The target is a DUF493 domain-containing protein from Verrucomicrobiota, possibly just one domain of it: MRELNQDELDQLFPAECHFKVICKDREGMEKDLNQSLEDIGLTGIVFQPRGRSAKGTYITFDLSMVVESHERMRAMDEAIRAVEGVRMLL

The starting binder is an antibody Fv with a heavy and a light chain: VH: EVQLVESGGGLVQPGGSLKLSCAASGFTFSDYDMNWVRQAPGKGLEWVARIESKLKDYDTYYADSVKDRFTISRDDSKNTAYLQMNNLKTEDTAVYYCARLTVGFVGEDDYWGQGTLVTVSS VL: QTVVTQEPSLTVSPGGTVTLTCGSSTGAVGDGNVANWVQQKPGQAPRGLIGSTTNRFSGTPARFSGSLLGGKAALTLSGVQPEDEAEYYCLLASVEEYVFGGGTKLTVL

This is the structural model for those sequences.
Amino acid sequence: MRELNQDELDQLFPAECHFKVICKDREGMEKDLNQSLEDIGLTGIVFQPRGRSAKGTYITFDLSMVVESHERMRAMDEAIRAVEGVRMLL
Amino acid sequence: EVQLVESGGGLVQPGGSLKLSCAASGFTFSDYDMNWVRQAPGKGLEWVARIESKLKDYDTYYADSVKDRFTISRDDSKNTAYLQMNNLKTEDTAVYYCARLTVGFVGEDDYWGQGTLVTVSS
Amino acid sequence: QTVVTQEPSLTVSPGGTVTLTCGSSTGAVGDGNVANWVQQKPGQAPRGLIGSTTNRFSGTPARFSGSLLGGKAALTLSGVQPEDEAEYYCLLASVEEYVFGGGTKLTVL
Repeated sequence: MRELNQDELDQLFPAECHFKVICKDREGMEKDLNQSLEDIGLTGIVFQPRGRSAKGTYITFDLSMVVESHERMRAMDEAIRAVEGVRMLL
Repeated sequence: EVQLVESGGGLVQPGGSLKLSCAASGFTFSDYDMNWVRQAPGKGLEWVARIESKLKDYDTYYADSVKDRFTISRDDSKNTAYLQMNNLKTEDTAVYYCARLTVGFVGEDDYWGQGTLVTVSS
Repeated sequence: QTVVTQEPSLTVSPGGTVTLTCGSSTGAVGDGNVANWVQQKPGQAPRGLIGSTTNRFSGTPARFSGSLLGGKAALTLSGVQPEDEAEYYCLLASVEEYVFGGGTKLTVL
């Protein structure tokens, strides 16, 4: 996303966004992802497991939702990234 | 201001070893992955190695061309990343850059050092 | 092993628009990876322009934009300036593998 002035940012949101979270395949991973979003006020979020890497070390979760603002997207990024085992956000 | 300063480059014979350092400042070093990227004279960029942040358990990744010869490491108490290069070959001759390269939903700025020259020659 | 492909060279007139592309041998860009764009001028260290496919870094001019086009990452320069003459590298980043493309030499004539 190129850097936008505030008026341009307002026009991008609300928007339906699609994310992929690539993380270690560990017990409690989905629960911890959900907790990270609950901690910033987002409940009822469903992380859809999509598959494991060829080596079986990583699992991908898909997330689709309406995101209300750029500020909200940044908060989600920070929260998910801080969960132990998260490796990449797309 | 984020700064990355590489050191430790020089002239070495084939089969020799060097250890490069990358001194970082202006950010919380332990929160970030660190990368080494090299550029042979007149050639493009080649990613060499990455060491992940503390939260990602300091996992390491290497390009196939350097695997088992190079070791990336870090000392978060000194804000420094390292590249130990063993069994050097003439094709390892390059400018070696330290880089903070980040990815995510909302990317943070990338930062690059100015590089340190490694010459592997008889 | 992943090969990242970029146009070897492109030419654009000042004020023109050009799009650089970045393709992966393993499939569509964005499926398990993101693209970073890096500018390098002769005799200088590389400079990041775009991260995570679309995110312009704080020092990157507004004329640069990143996107996905037809399964490739794309860097579009609108209103190209003479100082944009440089080599542009695409970095495709996945969890285990970072791979640079061969670079595109952009000539501004």

The site on the target includes helix residues H70, M73, R74, D77 and I80 to A82, strand residues F19 to I22, R50, Y58 and R87 to L90, and loop residues M1, E3 and V86. Binder residues are marked heavy or light and numbered sequentially along each chain, without a standard antibody scheme. All structures and binding outcomes here come from computation, and none is measured.

Is light R56→T a predicted upgrade on the starting design?

Result: No, more of a sidegrade. This CDR-L2 replacement trades a long, positive side chain for a short, neutral one. Neither design can be placed reliably on the target, so there are no contacts to compare, and the starting design stays the running best.

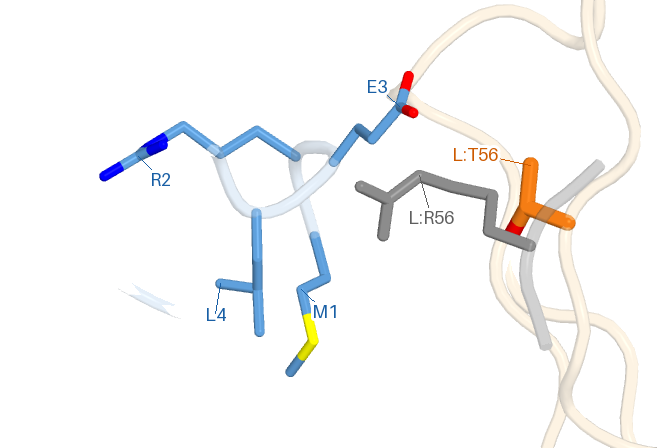
Light R56→T, with the old side chain in gray, the new one in orange and target M1, R2, E3 and L4 in blue. Here and below, any dashes link polar atoms that lie close in one sampled model; the discussion ignores those that don't recur across predictions.

Does heavy D57→E leave predicted binding unchanged?

Result: Yes, essentially unchanged. Glutamate keeps the negative charge at this CDR-H2 position and extends it by one carbon. The antibody's position on the target remains uncertain, and the replacement is not kept.

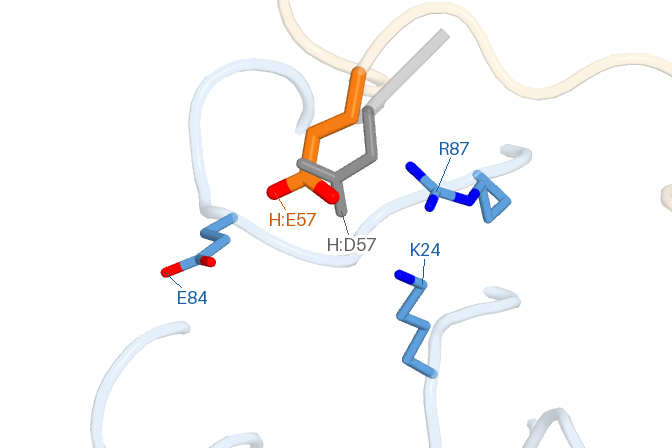
Heavy D57→E, shown with target K24, E84 and R87.

Could you check whether heavy D59→K gives the target a stronger predicted partner than the running best?

Result: No, a weaker one. The replacement turns a negative charge in CDR-H2 into a positive one. That may be unwelcome at a site with several arginines, though neither design yields contacts firm enough to confirm it. Heavy D59 stays.

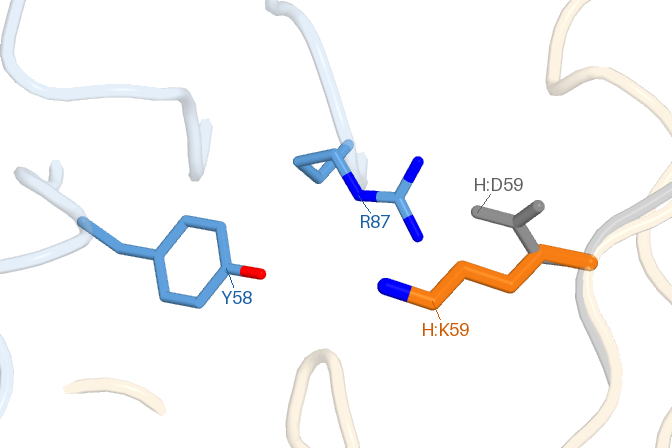
Heavy D59→K with target Y58 and R87, the old binder laid onto the new pose.

Is light T54→V expected to be affinity-enhancing or affinity-reducing?

Result: Expected to be neither. Valine keeps threonine's branched shape in CDR-L2 but has a methyl group in place of the hydroxyl. No dependable binding arrangement emerges, and the running best holds.

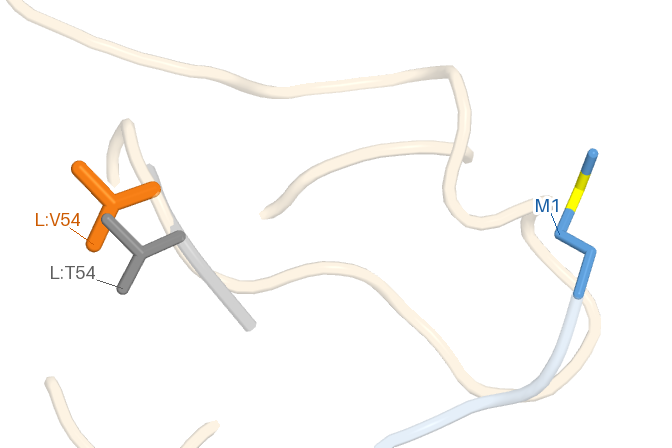
Light T54→V, shown with target M1.

Is light T54→S an upgrade in the predictions?

Result: No, it amounts to a sidegrade. Serine makes the complementary change, keeping the hydroxyl and dropping the methyl. The complex is still poorly defined, and the two replacements together suggest that neither group is decisive in this background. Threonine stays.

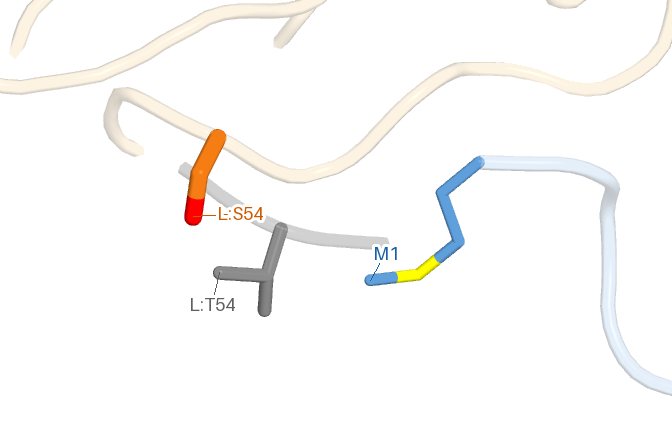
Light T54→S, shown with target M1.

Does light R56→K leave modelled binding where it is?

Result: Yes, about where it is. Lysine preserves the positive charge in CDR-L2, carrying it on an amine instead of arginine's flat guanidinium group. There are no trustworthy contacts with either residue, and the replacement is set aside.

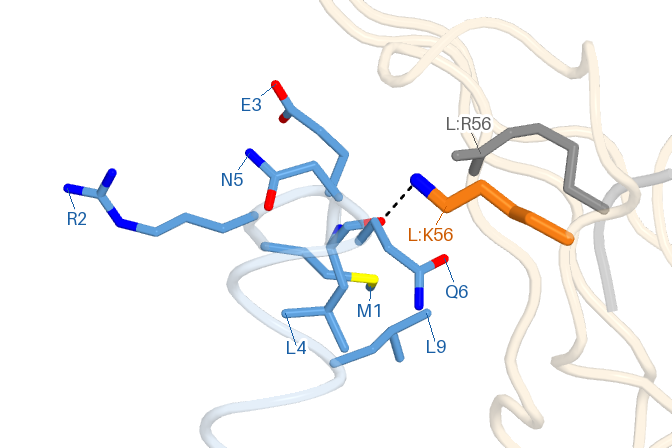
Light R56→K, shown with target M1 through Q6 and L9.

If you have time, could you check whether heavy E52→Y is predicted to give the target a stronger partner than the running best?

Result: No, a roughly equivalent one. CDR-H2 loses a negative charge and gains a large aromatic ring. Tyrosine often serves antibody interfaces well, but here the antibody still finds no definite seat, and the replacement is dropped.

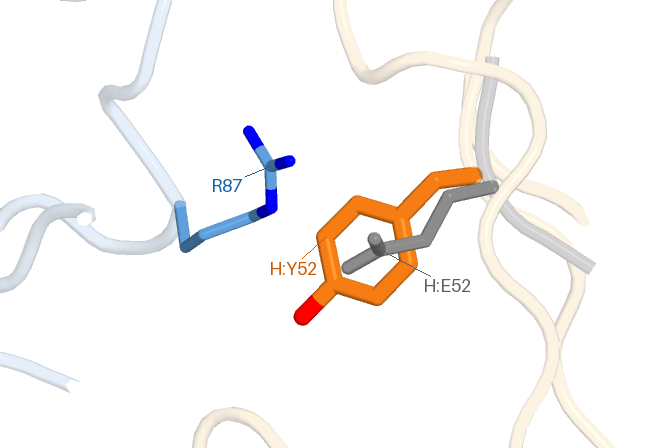
Heavy E52→Y, shown with target R87.

Is light R56→Y expected to enhance affinity or reduce it?

Result: Expected to do neither, so arginine stays. Small polar, positive and aromatic side chains all fare alike at this CDR-L2 position. With the binding geometry unresolved, that says little about what they might touch.

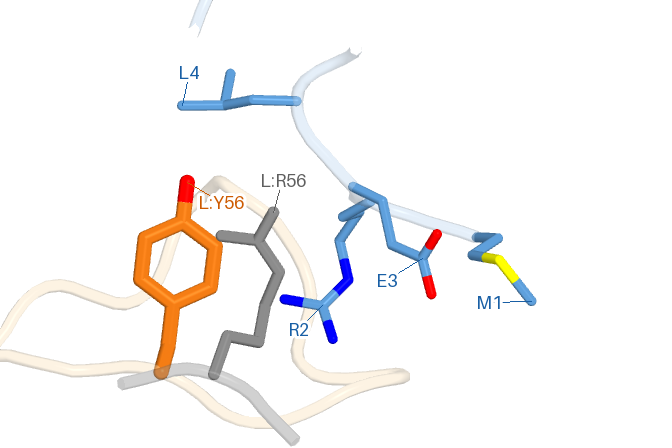
Light R56→Y, shown with target M1, R2, E3 and L4.

Does light S58→H count as a predicted upgrade?

Result: No, closer to a sidegrade. Histidine puts a polar ring where CDR-L2 has a small hydroxyl side chain. The added bulk leaves the placement as doubtful as before, and serine is retained.

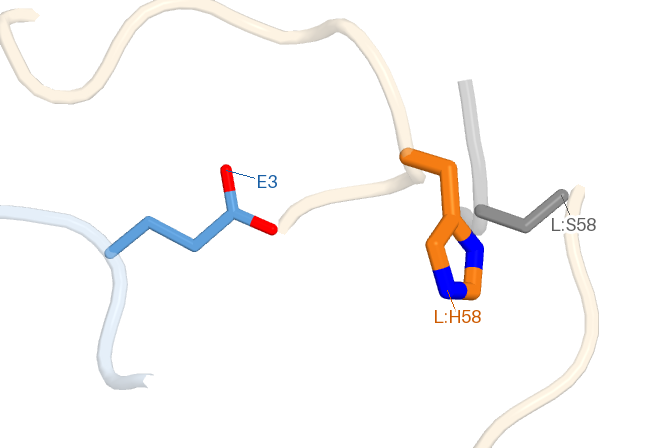
Light S58→H, shown with target E3.

Does light E96→S leave computed binding unchanged?

Result: No, computed binding goes down. Serine removes both reach and negative charge from this CDR-L3 position. Either could matter, but with both complexes ill defined, contacts cannot explain the decline. Light E96 stays.

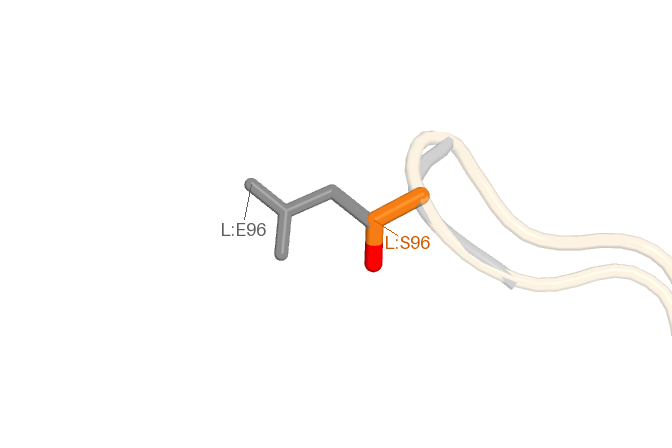
Light E96→S, the old binder laid onto the new pose, with no target residue close enough to be drawn.

Could you see whether heavy V106→S makes a stronger predicted partner for the target than the running best?

Result: No, a weaker one. A branched hydrophobic side chain in CDR-H3 becomes small and polar. The loop plausibly needs that nonpolar surface, although there is no reliable docking to check this against. Heavy V106 stays.

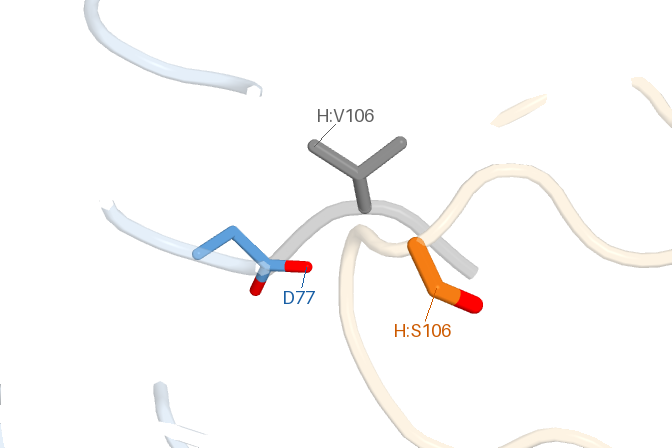
Heavy V106→S with target D77, the old binder laid onto the new pose.

Should heavy E52→Q be expected to raise or lower affinity?

Result: Neither is expected. Glutamine removes the charge at this CDR-H2 position while keeping nearly the same shape. Like tyrosine, it leaves the complex unsettled, and the starting design remains the running best.

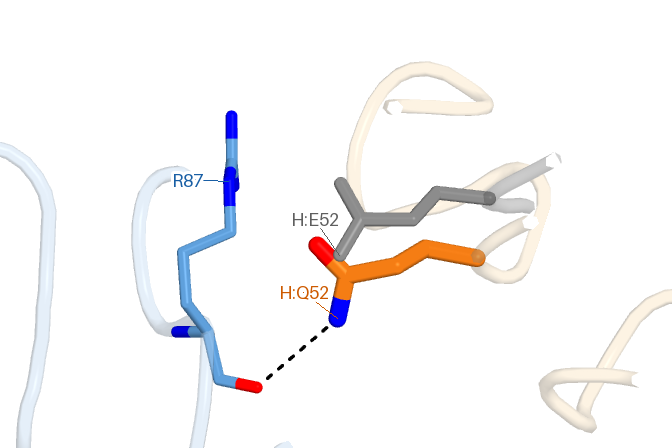
Heavy E52→Q, shown with target R87.

Is heavy T102→F a predicted upgrade?

Result: Yes, a large upgrade, and it becomes the running best. With threonine at this CDR-H3 position the antibody has no reliable placement. With phenylalanine it takes up a defined one, and the new ring rests against target R81. An aromatic face suits arginine, since it can lie along the hydrocarbon stem or attract the positive tip. The ring probably helps seat the whole loop against the target's helix, which could explain so much gain from one side chain.

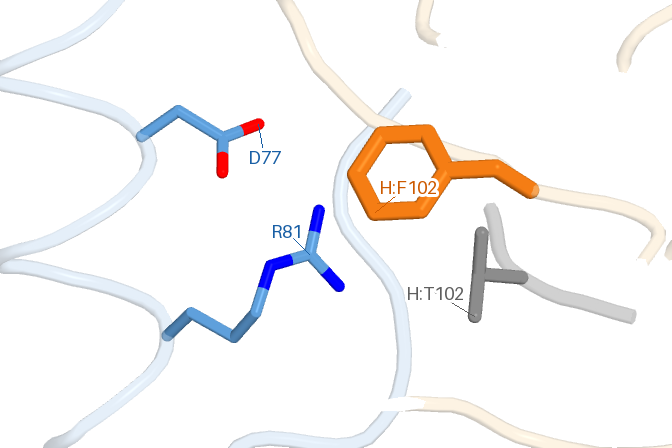
Heavy T102→F, shown with target D77 and R81.

Does adding light G32→D leave predicted binding unchanged?

Result: No, predicted binding goes up, and the replacement joins heavy F102 in the running best. Glycine at this CDR-L1 position grazes target K20, I22 and L90, while aspartate only grazes the latter two, so its own contacts do not explain the gain.

Elsewhere, hydrogen bonds form between the light G30 backbone and target K20, and between light E96 and target Y58. Others are lost, from heavy K56 to the target R87 backbone and from heavy Y61 to target Y58. Aspartate may act indirectly, by restraining a flexible loop or by complementing the site's positive charge.

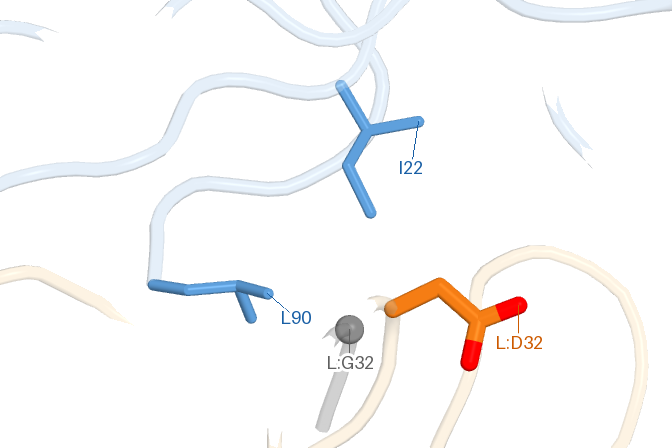
Light G32→D, shown with target I22 and L90.

If you have a moment, could you check whether heavy L55→Y gives the target a stronger modelled partner than the running best?

Result: No, an equivalent one. Leucine at this CDR-H2 position lies against target R81 and A82, and tyrosine does the same. Leucine apparently covers this part of the helix well enough that a ring and a hydroxyl add little. The replacement is not carried forward.

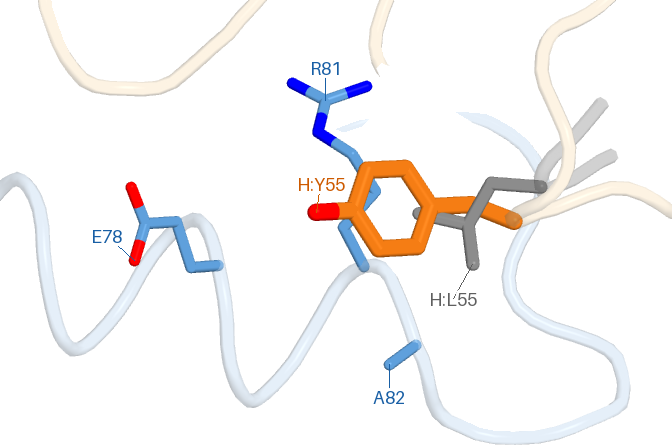
Heavy L55→Y, shown with target E78, R81 and A82.

Is light V34→A expected to be affinity-enhancing or affinity-reducing?

Result: Expected to be enhancing, and the running best now carries it alongside heavy F102 and light D32. Valine in CDR-L1 sits against target L90, whereas the smaller alanine only brushes it. The hydrogen bond from the light G30 backbone to target K20 also disappears, as does the packing of light V95 against target M88. These are all losses, so the contacts do not account for the improvement. One possibility is that a smaller side chain lets the surrounding loops settle more comfortably around the target's C-terminal end.

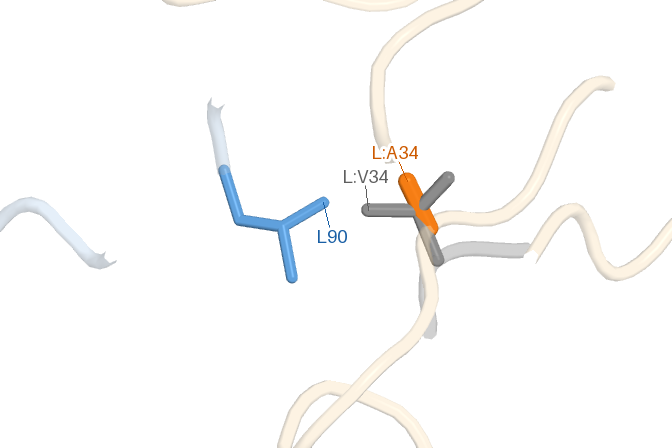
Light V34→A, shown with target L90.

Is heavy G104→S an upgrade, as modelled?

Result: No, more of a sidegrade. Glycine at this CDR-H3 position makes only glancing contact with target D77, R81 and L89, while serine forms a hydrogen bond to target D77. Meanwhile, the heavy V103 backbone loses its hydrogen bond to target R81, and a close approach between the positive charges of heavy K56 and target R81 is relieved. The gains and losses seem to cancel, a reminder to judge a new hydrogen bond together with whatever shifts around it. Glycine stays.

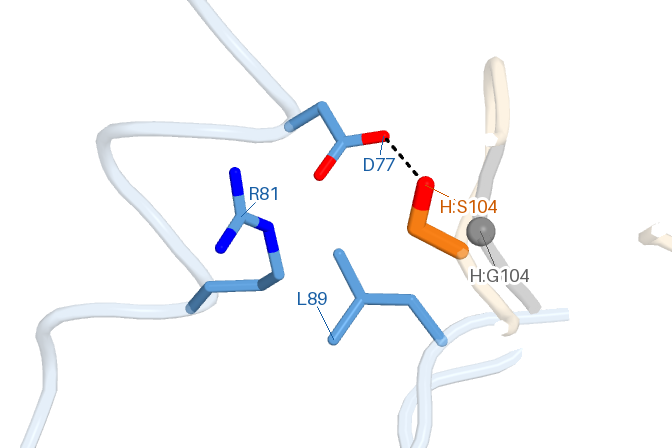
Heavy G104→S, shown with target D77, R81 and L89.

Does light D32→L leave computed binding as it is?

Result: No, computed binding goes down sharply, and aspartate is kept. In the running best, this CDR-L1 aspartate skims target I22, M88 and L90. Leucine instead settles against target S53, and heavy K56 no longer rests on target R87. A bulky nonpolar side chain may shift the antibody away from its better fit. Since aspartate also outperforms glycine, the position seems to favor a short, charged side chain despite its hydrophobic neighbors on the target.

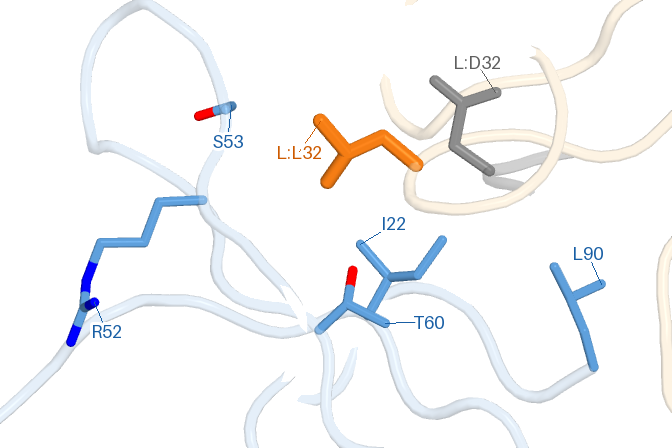
Light D32→L, shown with target I22, R52, S53, T60 and L90.

The best design overall is heavy T102→F + light G32→D + light V34→A. It is predicted to bind far better than the starting design, with a confidently modelled interface.

Its sequence is: VH: EVQLVESGGGLVQPGGSLKLSCAASGFTFSDYDMNWVRQAPGKGLEWVARIESKLKDYDTYYADSVKDRFTISRDDSKNTAYLQMNNLKTEDTAVYYCARLFVGFVGEDDYWGQGTLVTVSS VL: QTVVTQEPSLTVSPGGTVTLTCGSSTGAVGDDNAANWVQQKPGQAPRGLIGSTTNRFSGTPARFSGSLLGGKAALTLSGVQPEDEAEYYCLLASVEEYVFGGGTKLTVL

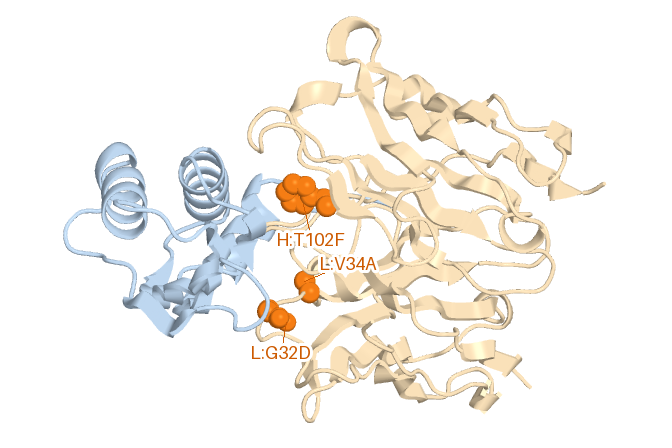
The whole final complex, with the target in pale blue, the binder in pale orange and the side chains of heavy F102, light D32 and light A34 as orange spheres.

What does this target want from a binder?

The predictions favor, above all, an aromatic and hydrophobic CDR-H3. Heavy F102 lies against target R81 and supplies the one large gain. Heavy V103 contacts target M88 and hydrogen bonds through its backbone to target R81. Heavy F105 nestles among target F19, V21, M73, D77, I80, L89 and L90, with a backbone hydrogen bond to target D77. Both look important, though no replacement tests them. Heavy V106 covers target H70, M73 and R74, which fits the poorer showing of serine there.

Around that core, the predictions favor keeping particular acidic side chains. Heavy D59 forms a salt bridge with target R87, and light E96 hydrogen bonds to target Y58. These final contacts suggest, in hindsight, why replacing either sets the starting design back. Light V95 adds nonpolar contact with target I22, Y58 and R87, light S58 meets target E3, and heavy K56 leans on target R87 despite sitting near the like charge of target R81. In CDR-L1, where the light D31 backbone hydrogen bonds to target R50, the preference is for aspartate at light 32 and a small alanine at light 34.

The predictions argue against a positive charge at heavy 59, serine at heavy 106 or light 96, and especially leucine at light 32. They show little to gain from tyrosine at heavy 55 or serine at heavy 104. The replacements in CDR-L2 and at heavy 52 and 57 are also neutral, but only the starting background tests them, so their predicted effect on a well-seated antibody remains open.